Student: The target is a response regulator from Paracoccaceae, possibly just one domain of it, and the binder is a 75-residue minibinder.

Target sequence: MNNILQDARVLLVEDEMLICLDIEFMLQELGCKVVGPAATVSKALALIEMEQIDLAVLDVNLGHEKSYPIVDRLTLLDIPLLLSTGYAEIDAPYDDCPRLQKPFSRTQLRDRLIRLRAVALDENGAKHDHQVSP

Starting binder: SSDLEKVYKILAEYYEKLKDMLEKGAKKDNPKLLSDLKILYGLADHFVKKYERVPNFNKEFVKKIAKGAKELLNQ

Modelled complex:
Amino acid sequence: MNNILQDARVLLVEDEMLICLDIEFMLQELGCKVVGPAATVSKALALIEMEQIDLAVLDVNLGHEKSYPIVDRLTLLDIPLLLSTGYAEIDAPYDDCPRLQKPFSRTQLRDRLIRLRAVALDENGAKHDHQVSP
Amino acid sequence: SSDLEKVYKILAEYYEKLKDMLEKGAKKDNPKLLSDLKILYGLADHFVKKYERVPNFNKEFVKKIAKGAKELLNQ
């Protein structure tokens, strides 16, 4: 019954348009709403400030730049993220981020996003309980 | 629609890029090249099936891309 990905707003950050198209269709078939896609750090950061984002899928390499500033911003906002890349391309301290090596199937993407969203929803419940602020 | 024109542009650009790479001697044992070819074929094939009944969908163009990508995969 419960597709926790239905209507989830997923930021997609990827500079290779073929891969963007592939992941975008996977996310749409999973019931997600795609935010972006963004091909650059500056565009992704702008979307993070302007849009509601529930999850993110980020390529580590965006042409001549790394997506690490995006990771930092999403982590600050407690937005779960999945790195889309190969293992050897992730530098410390980002090498502990959840990741999925390309190419991946819709099932692989779904399973990873479900797990991330489930954990985030539990943490938001705990954070809500701890977040007693004015 | 402008969304379909974006799709046509992406498919064509990547087909020409991958074809050009192979013509310049790139090998299909390159994991990235092989992955991109498989994605290109899969997307083109998917679009033919999904958009079959959309009146302004350029089915013949996308079928040509799918056929070309499959030929590159099989050579």
């Amino acid at each position: 019954m419960n597709n926790i990905l239905q209507d989830a707003r997923v930021l997609l950050v990827e500079d290779e348009m073929l891969i963007c198209l592939d992941i975008e269709f996977m996310l749409q078939e999973l019931g997600c709403k795609v935010v972006g896609p963004a091909a650059t750090v500056s565009k992704a950061l702008a979307l993070i400030e302007m849009e509601q984002i529930d999850l993110a899928v980020l390529d580590v390499n965006l042409g001549h730049e790394k997506s690490y500033p995006i990771v930092d911003r999403l982590t600050l906002l407690d937005i779960p993220l999945l790195l889309s890349t190969g293992y050897a391309e992730i530098d410390a301290p980002y090498d502990d981020c959840p990741r999925l090596q390309k190419p991946f199937s819709r099932t692989q993407l779904r399973d990873r996003l479900i797990r991330l969203r489930a954990v985030a929803l539990d943490e938001n419940g705990a954070k809500h309980d701890h977040q007693v602020s004015p | 629609s402008s969304d379909l024109e974006k799709v046509y542009k992406i498919l064509a650009e990547y087909y020409e890029k991958l074809k050009d790479m192979l013509e310049k001697g790139a090998k299909k044992d390159n994991p990235k090249l092989l992955s991109d070819l498989k994605i290109l074929y899969g997307l083109a094939d998917h679009f033919v099936k999904k958009y079959e009944r959309v009146p302004n969908f350029n089915k013949e163009f996308v079928k040509k891309i799918a056929k070309g990508a499959k030929e590159l995969l099989n050579q």

Where do they meet?

Tutor: The binder's first two helices lie against a mostly helical stretch of the target, where nonpolar M17, L18, L21 and F25 sit among acidic residues such as E16 and D22. All structures and binding effects here are computed, not measured. Each candidate is compared with the reference, the best design so far, initially the starting binder.

Student: How does L11A/K32E/L40F fare? In the binder, L11 has no steady contact, K32 forms a salt bridge with target E16, and L40 touches target L18.

Tutor: It underperforms badly in silico, and the model cannot place it reliably. Putting an acid opposite E16 could turn attraction into repulsion, but the other substitutions may share the blame.

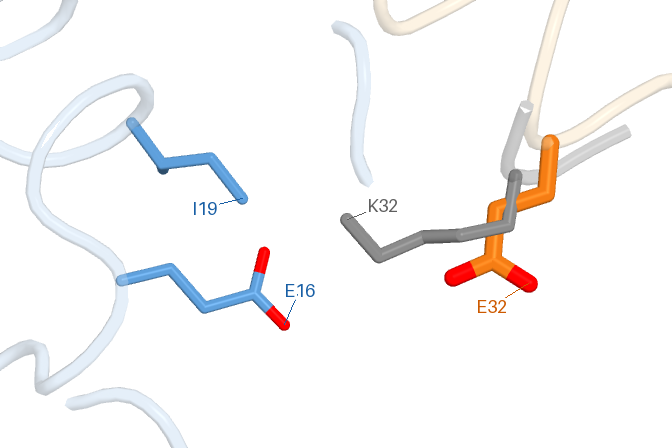
K32E near target E16 and I19, overlaid on the reference pose, with the old side chain gray, the new one orange and target residues blue. These views use one predicted model apiece and draw its polar contacts as dashes; a bond that most other predictions lack is treated as absent in the text.

Student: And Y14W? The tyrosine hydrogen-bonds to the backbone of target M17 and rests against L18.

Tutor: The modelled interaction gets much weaker, with no dependable pose. Tryptophan lacks the hydroxyl and has a larger ring system, so it probably cannot reproduce tyrosine's fit.

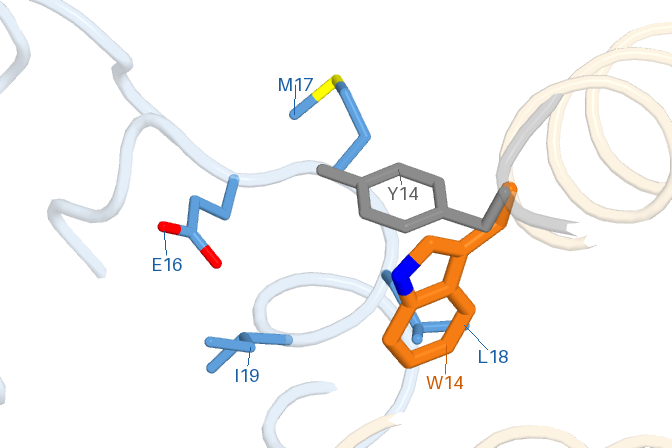
Y14W overlaid on the reference pose, near target M17 and L18.

Student: What about I10M/D36W/I39V/L43K? I10 touches the target's M17, L18 and L21, and D36 sits near its like-charged E16. I39 meets target L18 and D22, as does L43, which also reaches L21 and F25.

Tutor: This candidate comes out far behind in the prediction, its placement uncertain. Lysine at 43 is a plausible culprit, bringing charge into a largely nonpolar contact, though its effect is not isolated.

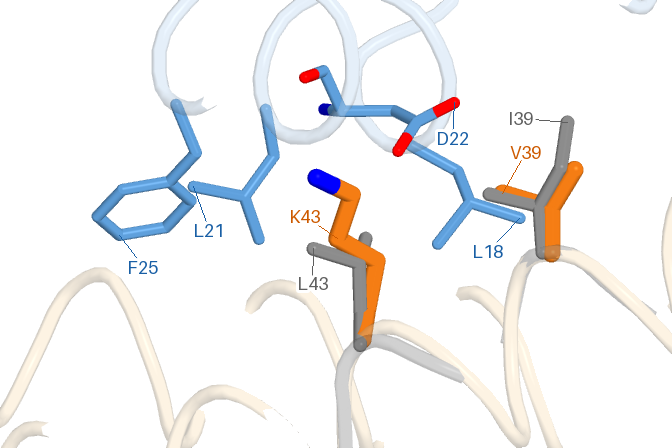
L43K and I39V overlaid on the reference pose, with target L18, L21, D22 and F25.

Student: Suppose the only substitution is I10Y, at the isoleucine against target M17, L18 and L21.

Tutor: That is predicted to diminish binding sharply, and no clear arrangement emerges. The aromatic ring may be too bulky for the space among those residues.

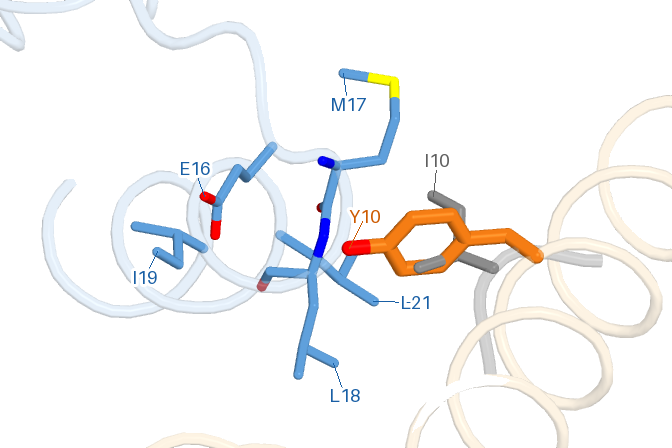
I10Y overlaid on the reference pose, beside target M17, L18 and L21.

Student: And I10E, replacing that same isoleucine?

Tutor: The modelled interface deteriorates severely, again without a trustworthy pose. Burying a carboxylate among nonpolar groups costs it its water with little in return. With the tyrosine result, this suggests that both size and polarity matter here.

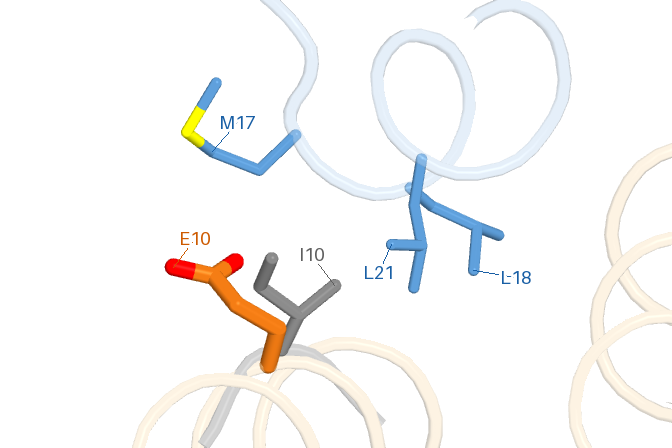
I10E overlaid on the reference pose, facing target M17, L18 and L21.

Student: How about Y14M/I39D/L43V? Y14 holds the hydrogen bond to target M17, while I39 and L43 both touch target L18 and D22.

Tutor: It underperforms by a wide margin in silico, and its position is unresolved. Methionine cannot supply that hydrogen bond, aspartate brings negative charge toward D22, and valine shortens a broad contact. Any of these could contribute.

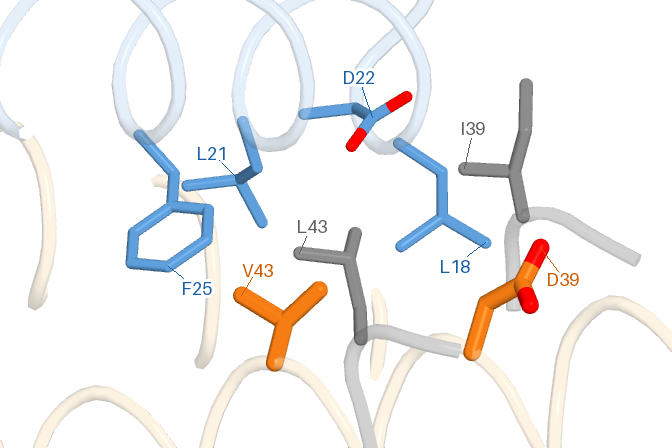
L43V and I39D with target L18, L21, D22 and F25.

Student: What does I39R do, given that the isoleucine touches both target L18 and the acidic D22?

Tutor: The modelled interaction gets far weaker, leaving no reliable pose. Arginine could in principle pair with D22, but isoleucine's compact nonpolar contact with L18 seems to matter more.

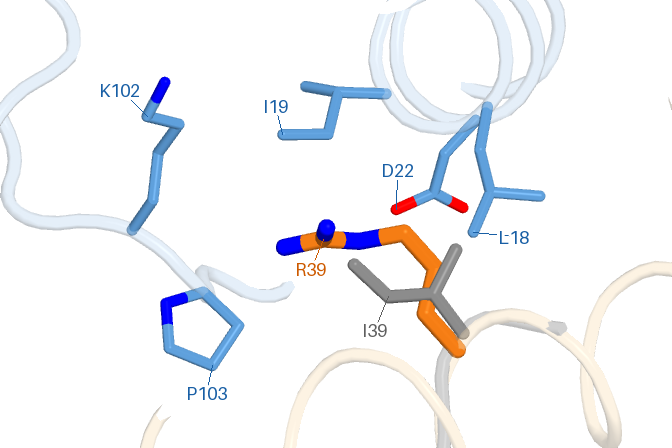
I39R overlaid on the reference pose, near target L18, D22, K102 and P103.

Student: And L40E, where the leucine touches target L18?

Tutor: It falls well behind in the prediction, with no settled placement. A charged group probably makes a poor cover for L18, and the substitution may also disturb how the binder's helices fit together.

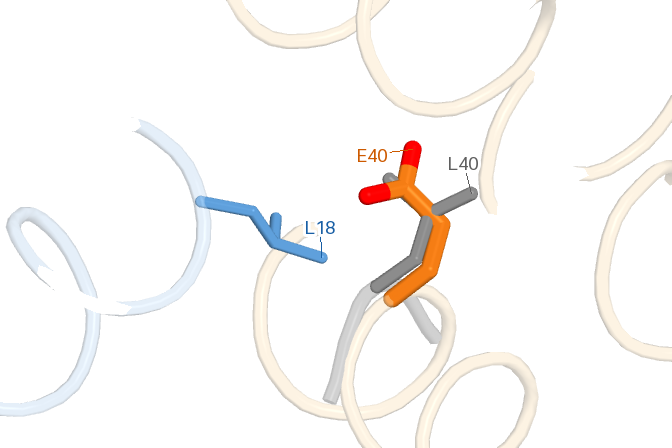
L40E overlaid on the reference pose, next to target L18.

Student: What happens with V7A? The valine lies against target L21.

Tutor: The modelled interface improves, so this becomes the reference. A7 still touches L21, and binder I39 now also reaches target P103. The smaller side chain may let the binder settle closer, and alanine favors helices, but the contacts alone don't establish the cause.

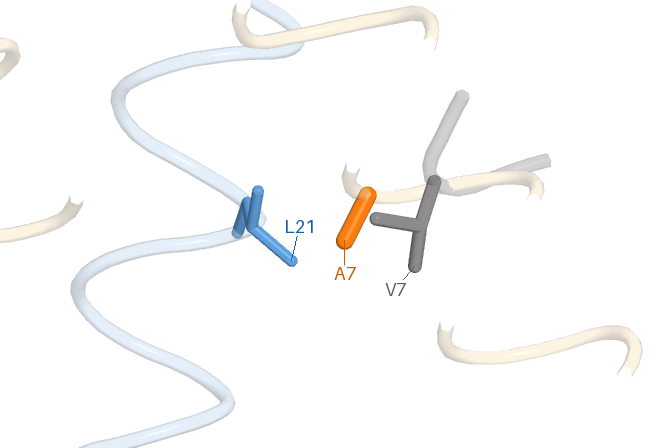
V7A beside target L21.

Student: How does H46R do? In this reference, the histidine touches target F25 and hydrogen-bonds to E29.

Tutor: It outperforms the reference in silico and is carried forward with V7A. R46 keeps the F25 contact and forms salt bridges with the target's D22 and E29. Its length and positive charge likely let it span those acids while its carbon chain lies along the ring.

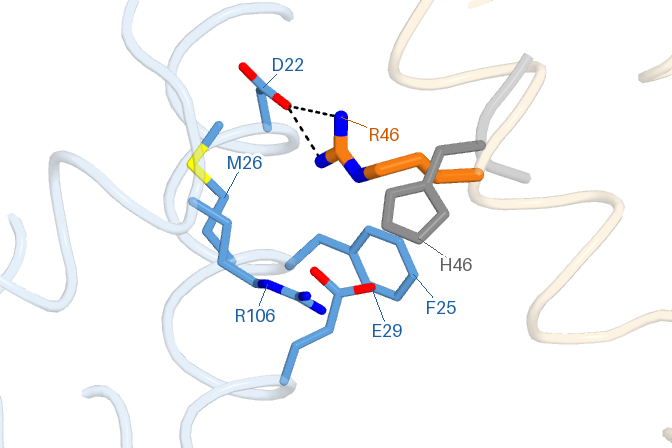
H46R with target D22, F25, E29 and R106.

Student: Consider I10L/P31E/I39Y/F47A. I10 meets target M17, L18 and L21, and P31 touches target Y87. I39 contacts the target's L18, D22 and P103, and F47 its L21 and F25.

Tutor: The combination is predicted to diminish binding greatly, and the model finds no convincing fit. Tyrosine may crowd position 39 while alanine leaves a gap at 47, but their effects can't be separated from the rest.

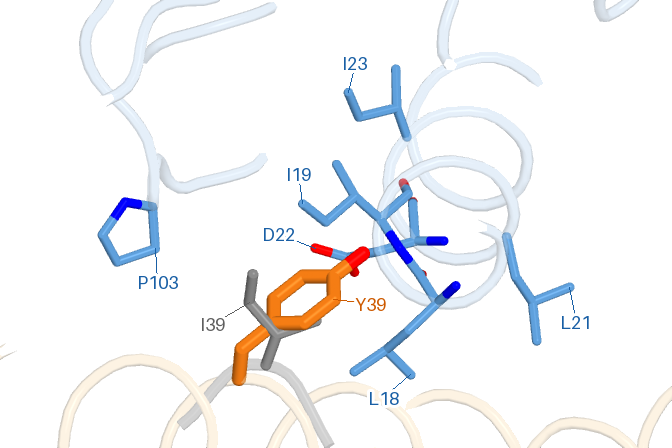
I39Y overlaid on the reference pose, near target L18, D22 and P103.

Student: What about S35T/R46Q/K50E? S35 touches target P103, R46 bridges target D22 and E29, and both R46 and K50 lie against target F25.

Tutor: The modelled interface deteriorates markedly, and the pose is unreliable. Glutamine cannot form salt bridges, and glutamate adds negative charge near an acidic surface. That shift is a likely cause, though S35T could contribute.

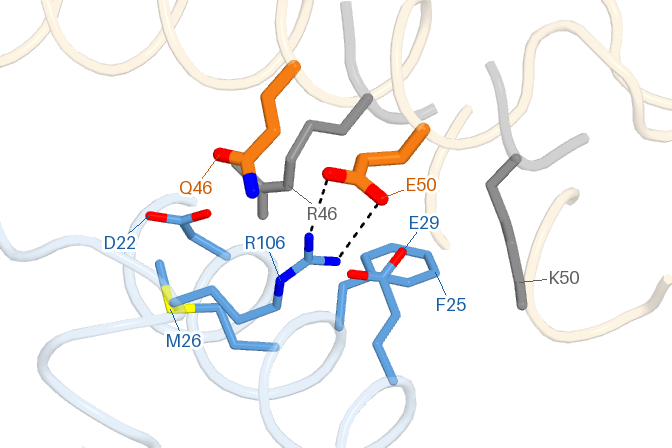
R46Q and K50E with target D22, F25 and E29.

Student: And I10V, at the isoleucine contacting target M17, L18 and L21?

Tutor: It comes out about level in the prediction, so the reference stays. Valine keeps the same partners. Like isoleucine it is nonpolar and branched close to the backbone, which may be why it is tolerated where tyrosine and glutamate are not.

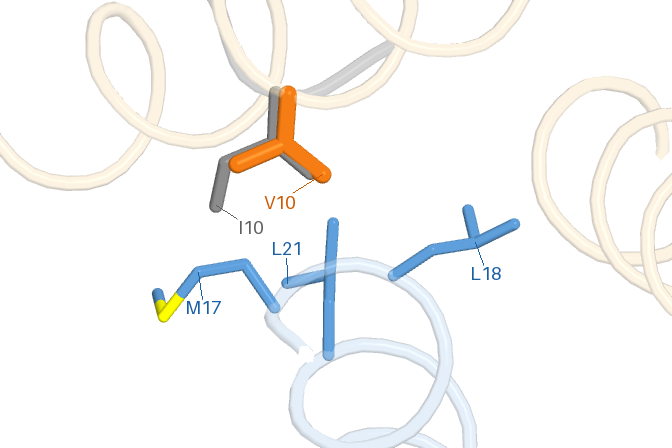
I10V against target M17, L18 and L21.

Student: How does I10L/L11F/L40M/F47M compare? L11 has no steady partner, while I10, L40 and F47 between them cover target M17, L18, L21 and F25.

Tutor: It underperforms heavily in silico and cannot be positioned with confidence. Every replacement is nonpolar, so hydrophobicity alone appears insufficient. Shape probably matters too, at the interface or within the binder.

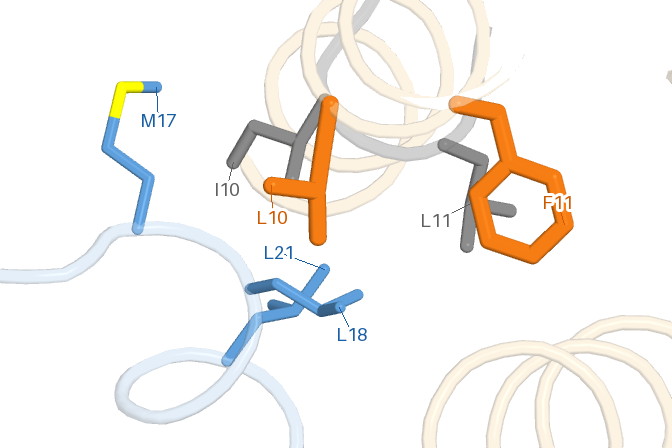
I10L and L11F with target M17, L18 and L21.

Student: What about S2M/A12G/D36N/K38N? S2, A12 and K38 have no steady target contact, and D36 is close to target E16.

Tutor: The modelled interaction gets stronger, and the whole set enters the reference. M2, in the binder's opening loop, lies against the target's L21, E24, F25 and Q28. N36 touches target L18, while G12 and N38 still have no steady partner. Binder L11 gains a contact with target L21, and S35 and I39 lose theirs with target P103. Added nonpolar coverage and relief of the repulsion with E16 are both plausible reasons, but neither is isolated.

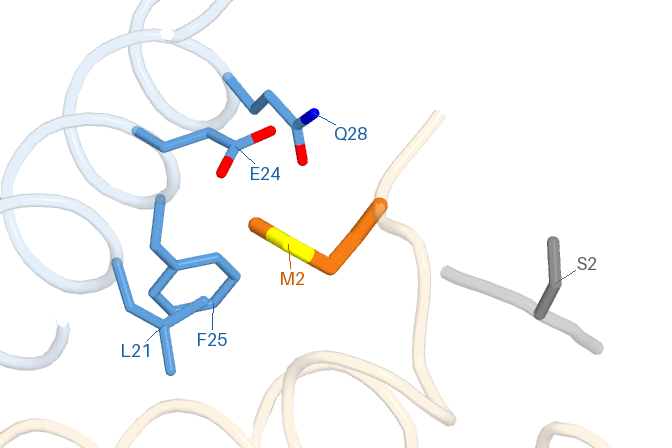
S2M with target L21, E24, F25 and Q28, the old binder overlaid on the new pose.

Student: And L11W/I39N/F47Y/K50W? L11 now touches target L21, I39 the target's L18 and D22, F47 its L21 and F25, and K50 its F25.

Tutor: That candidate comes out a long way behind in the prediction, with its orientation in doubt. Asparagine puts a polar group against L18, and the larger rings may crowd the interface. No single substitution can be blamed.

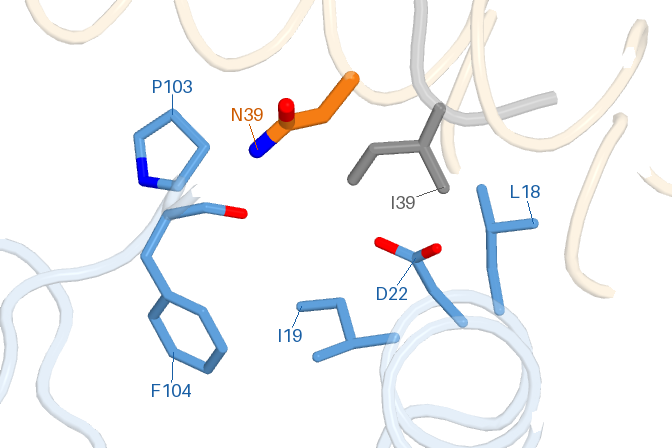
I39N near target L18, D22 and P103.

Student: What does A7Y/L11N/F47L do? All the original residues touch target L21, and F47 also meets F25.

Tutor: It is predicted to diminish binding substantially, and no dependable complex emerges. Tyrosine adds bulk where shrinking valine helped, asparagine adds polarity, and leucine removes a ring. Together they probably spoil the fit around L21.

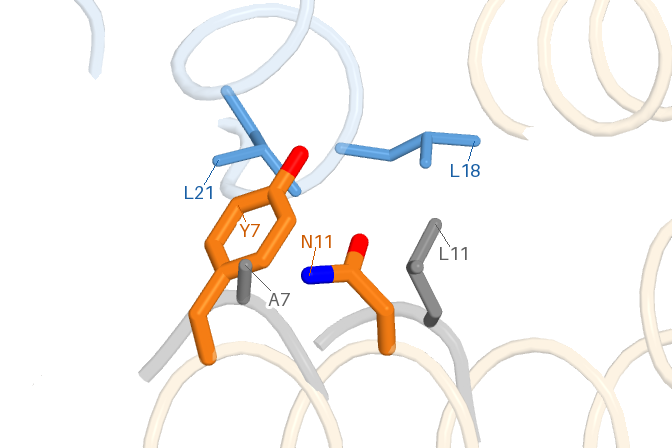
A7Y and L11N overlaid on the reference pose, beside target L18 and L21.

Student: How about K6R/I10V/K50Y? K6 only grazes target P37, I10 contacts target M17, L18 and L21, and K50 rests on target F25.

Tutor: This is predicted to boost binding and becomes the reference. R6 forms a salt bridge with target E24, V10 keeps isoleucine's partners, and Y50 lies against target F25 and E29. Binder Y51 gains a hydrogen bond to target Q28, and M2 trades its packing against Q28 for a backbone hydrogen bond. Since I10V alone made little difference earlier, the gain probably comes from K6R, K50Y or both.

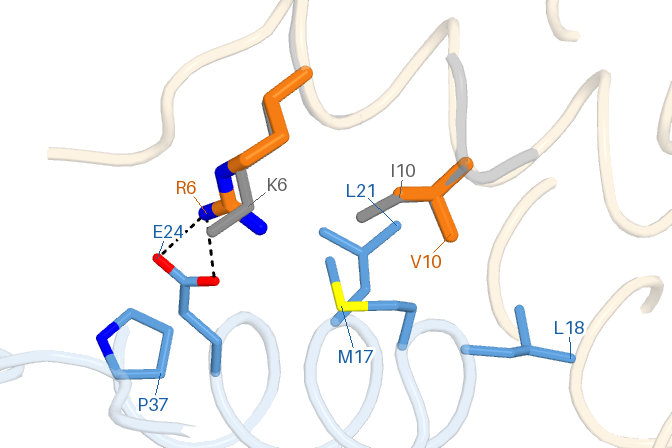
I10V and K6R with target M17, L18, L21, E24 and P37.

Student: Which design is best overall?

Tutor: That one, carrying S2M/K6R/V7A/I10V/A12G/D36N/K38N/H46R/K50Y. It comes out far ahead of the starting binder in the prediction, and its interface is modelled with confidence.

Final binder: SMDLERAYKVLGEYYEKLKDMLEKGAKKDNPKLLSNLNILYGLADRFVKYYERVPNFNKEFVKKIAKGAKELLNQ

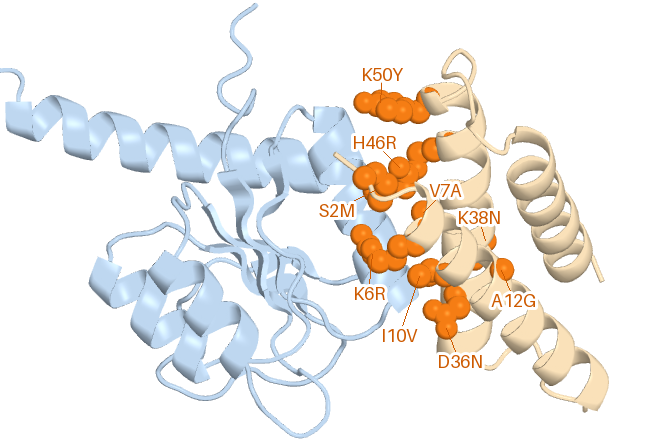
The final complex, with the target pale blue, the binder pale orange and side chains that differ from the start as orange spheres.

Student: So what does this target want from a binder?

Tutor: The predictions favor a closely fitted nonpolar cover over the target's M17, L18, L21 and F25. In the binder, that means small alanine at 7, isoleucine or valine at 10, tyrosine at 14, isoleucine at 39 and leucine at 40. L11, L43 and F47 complete the cover, though they change only in combinations, so their individual importance is less certain.

Around that patch, the predictions favor positive charges facing the target's acids. R46, pairing with target D22 and E29, has the clearest support, despite lying near the target's R106. R6 pairs with target E24, and K32 with target E16. Nonpolar M2, neutral N36 and aromatic Y50 also belong to improved candidates, without individual credit.

What the predictions disfavor is charge within the nonpolar cover, as in I10E, I39R and L40E, and larger rings where space seems tight, as in I10Y and Y14W. New acids facing the target's acidic rim also look risky, although that evidence comes only from combined substitutions.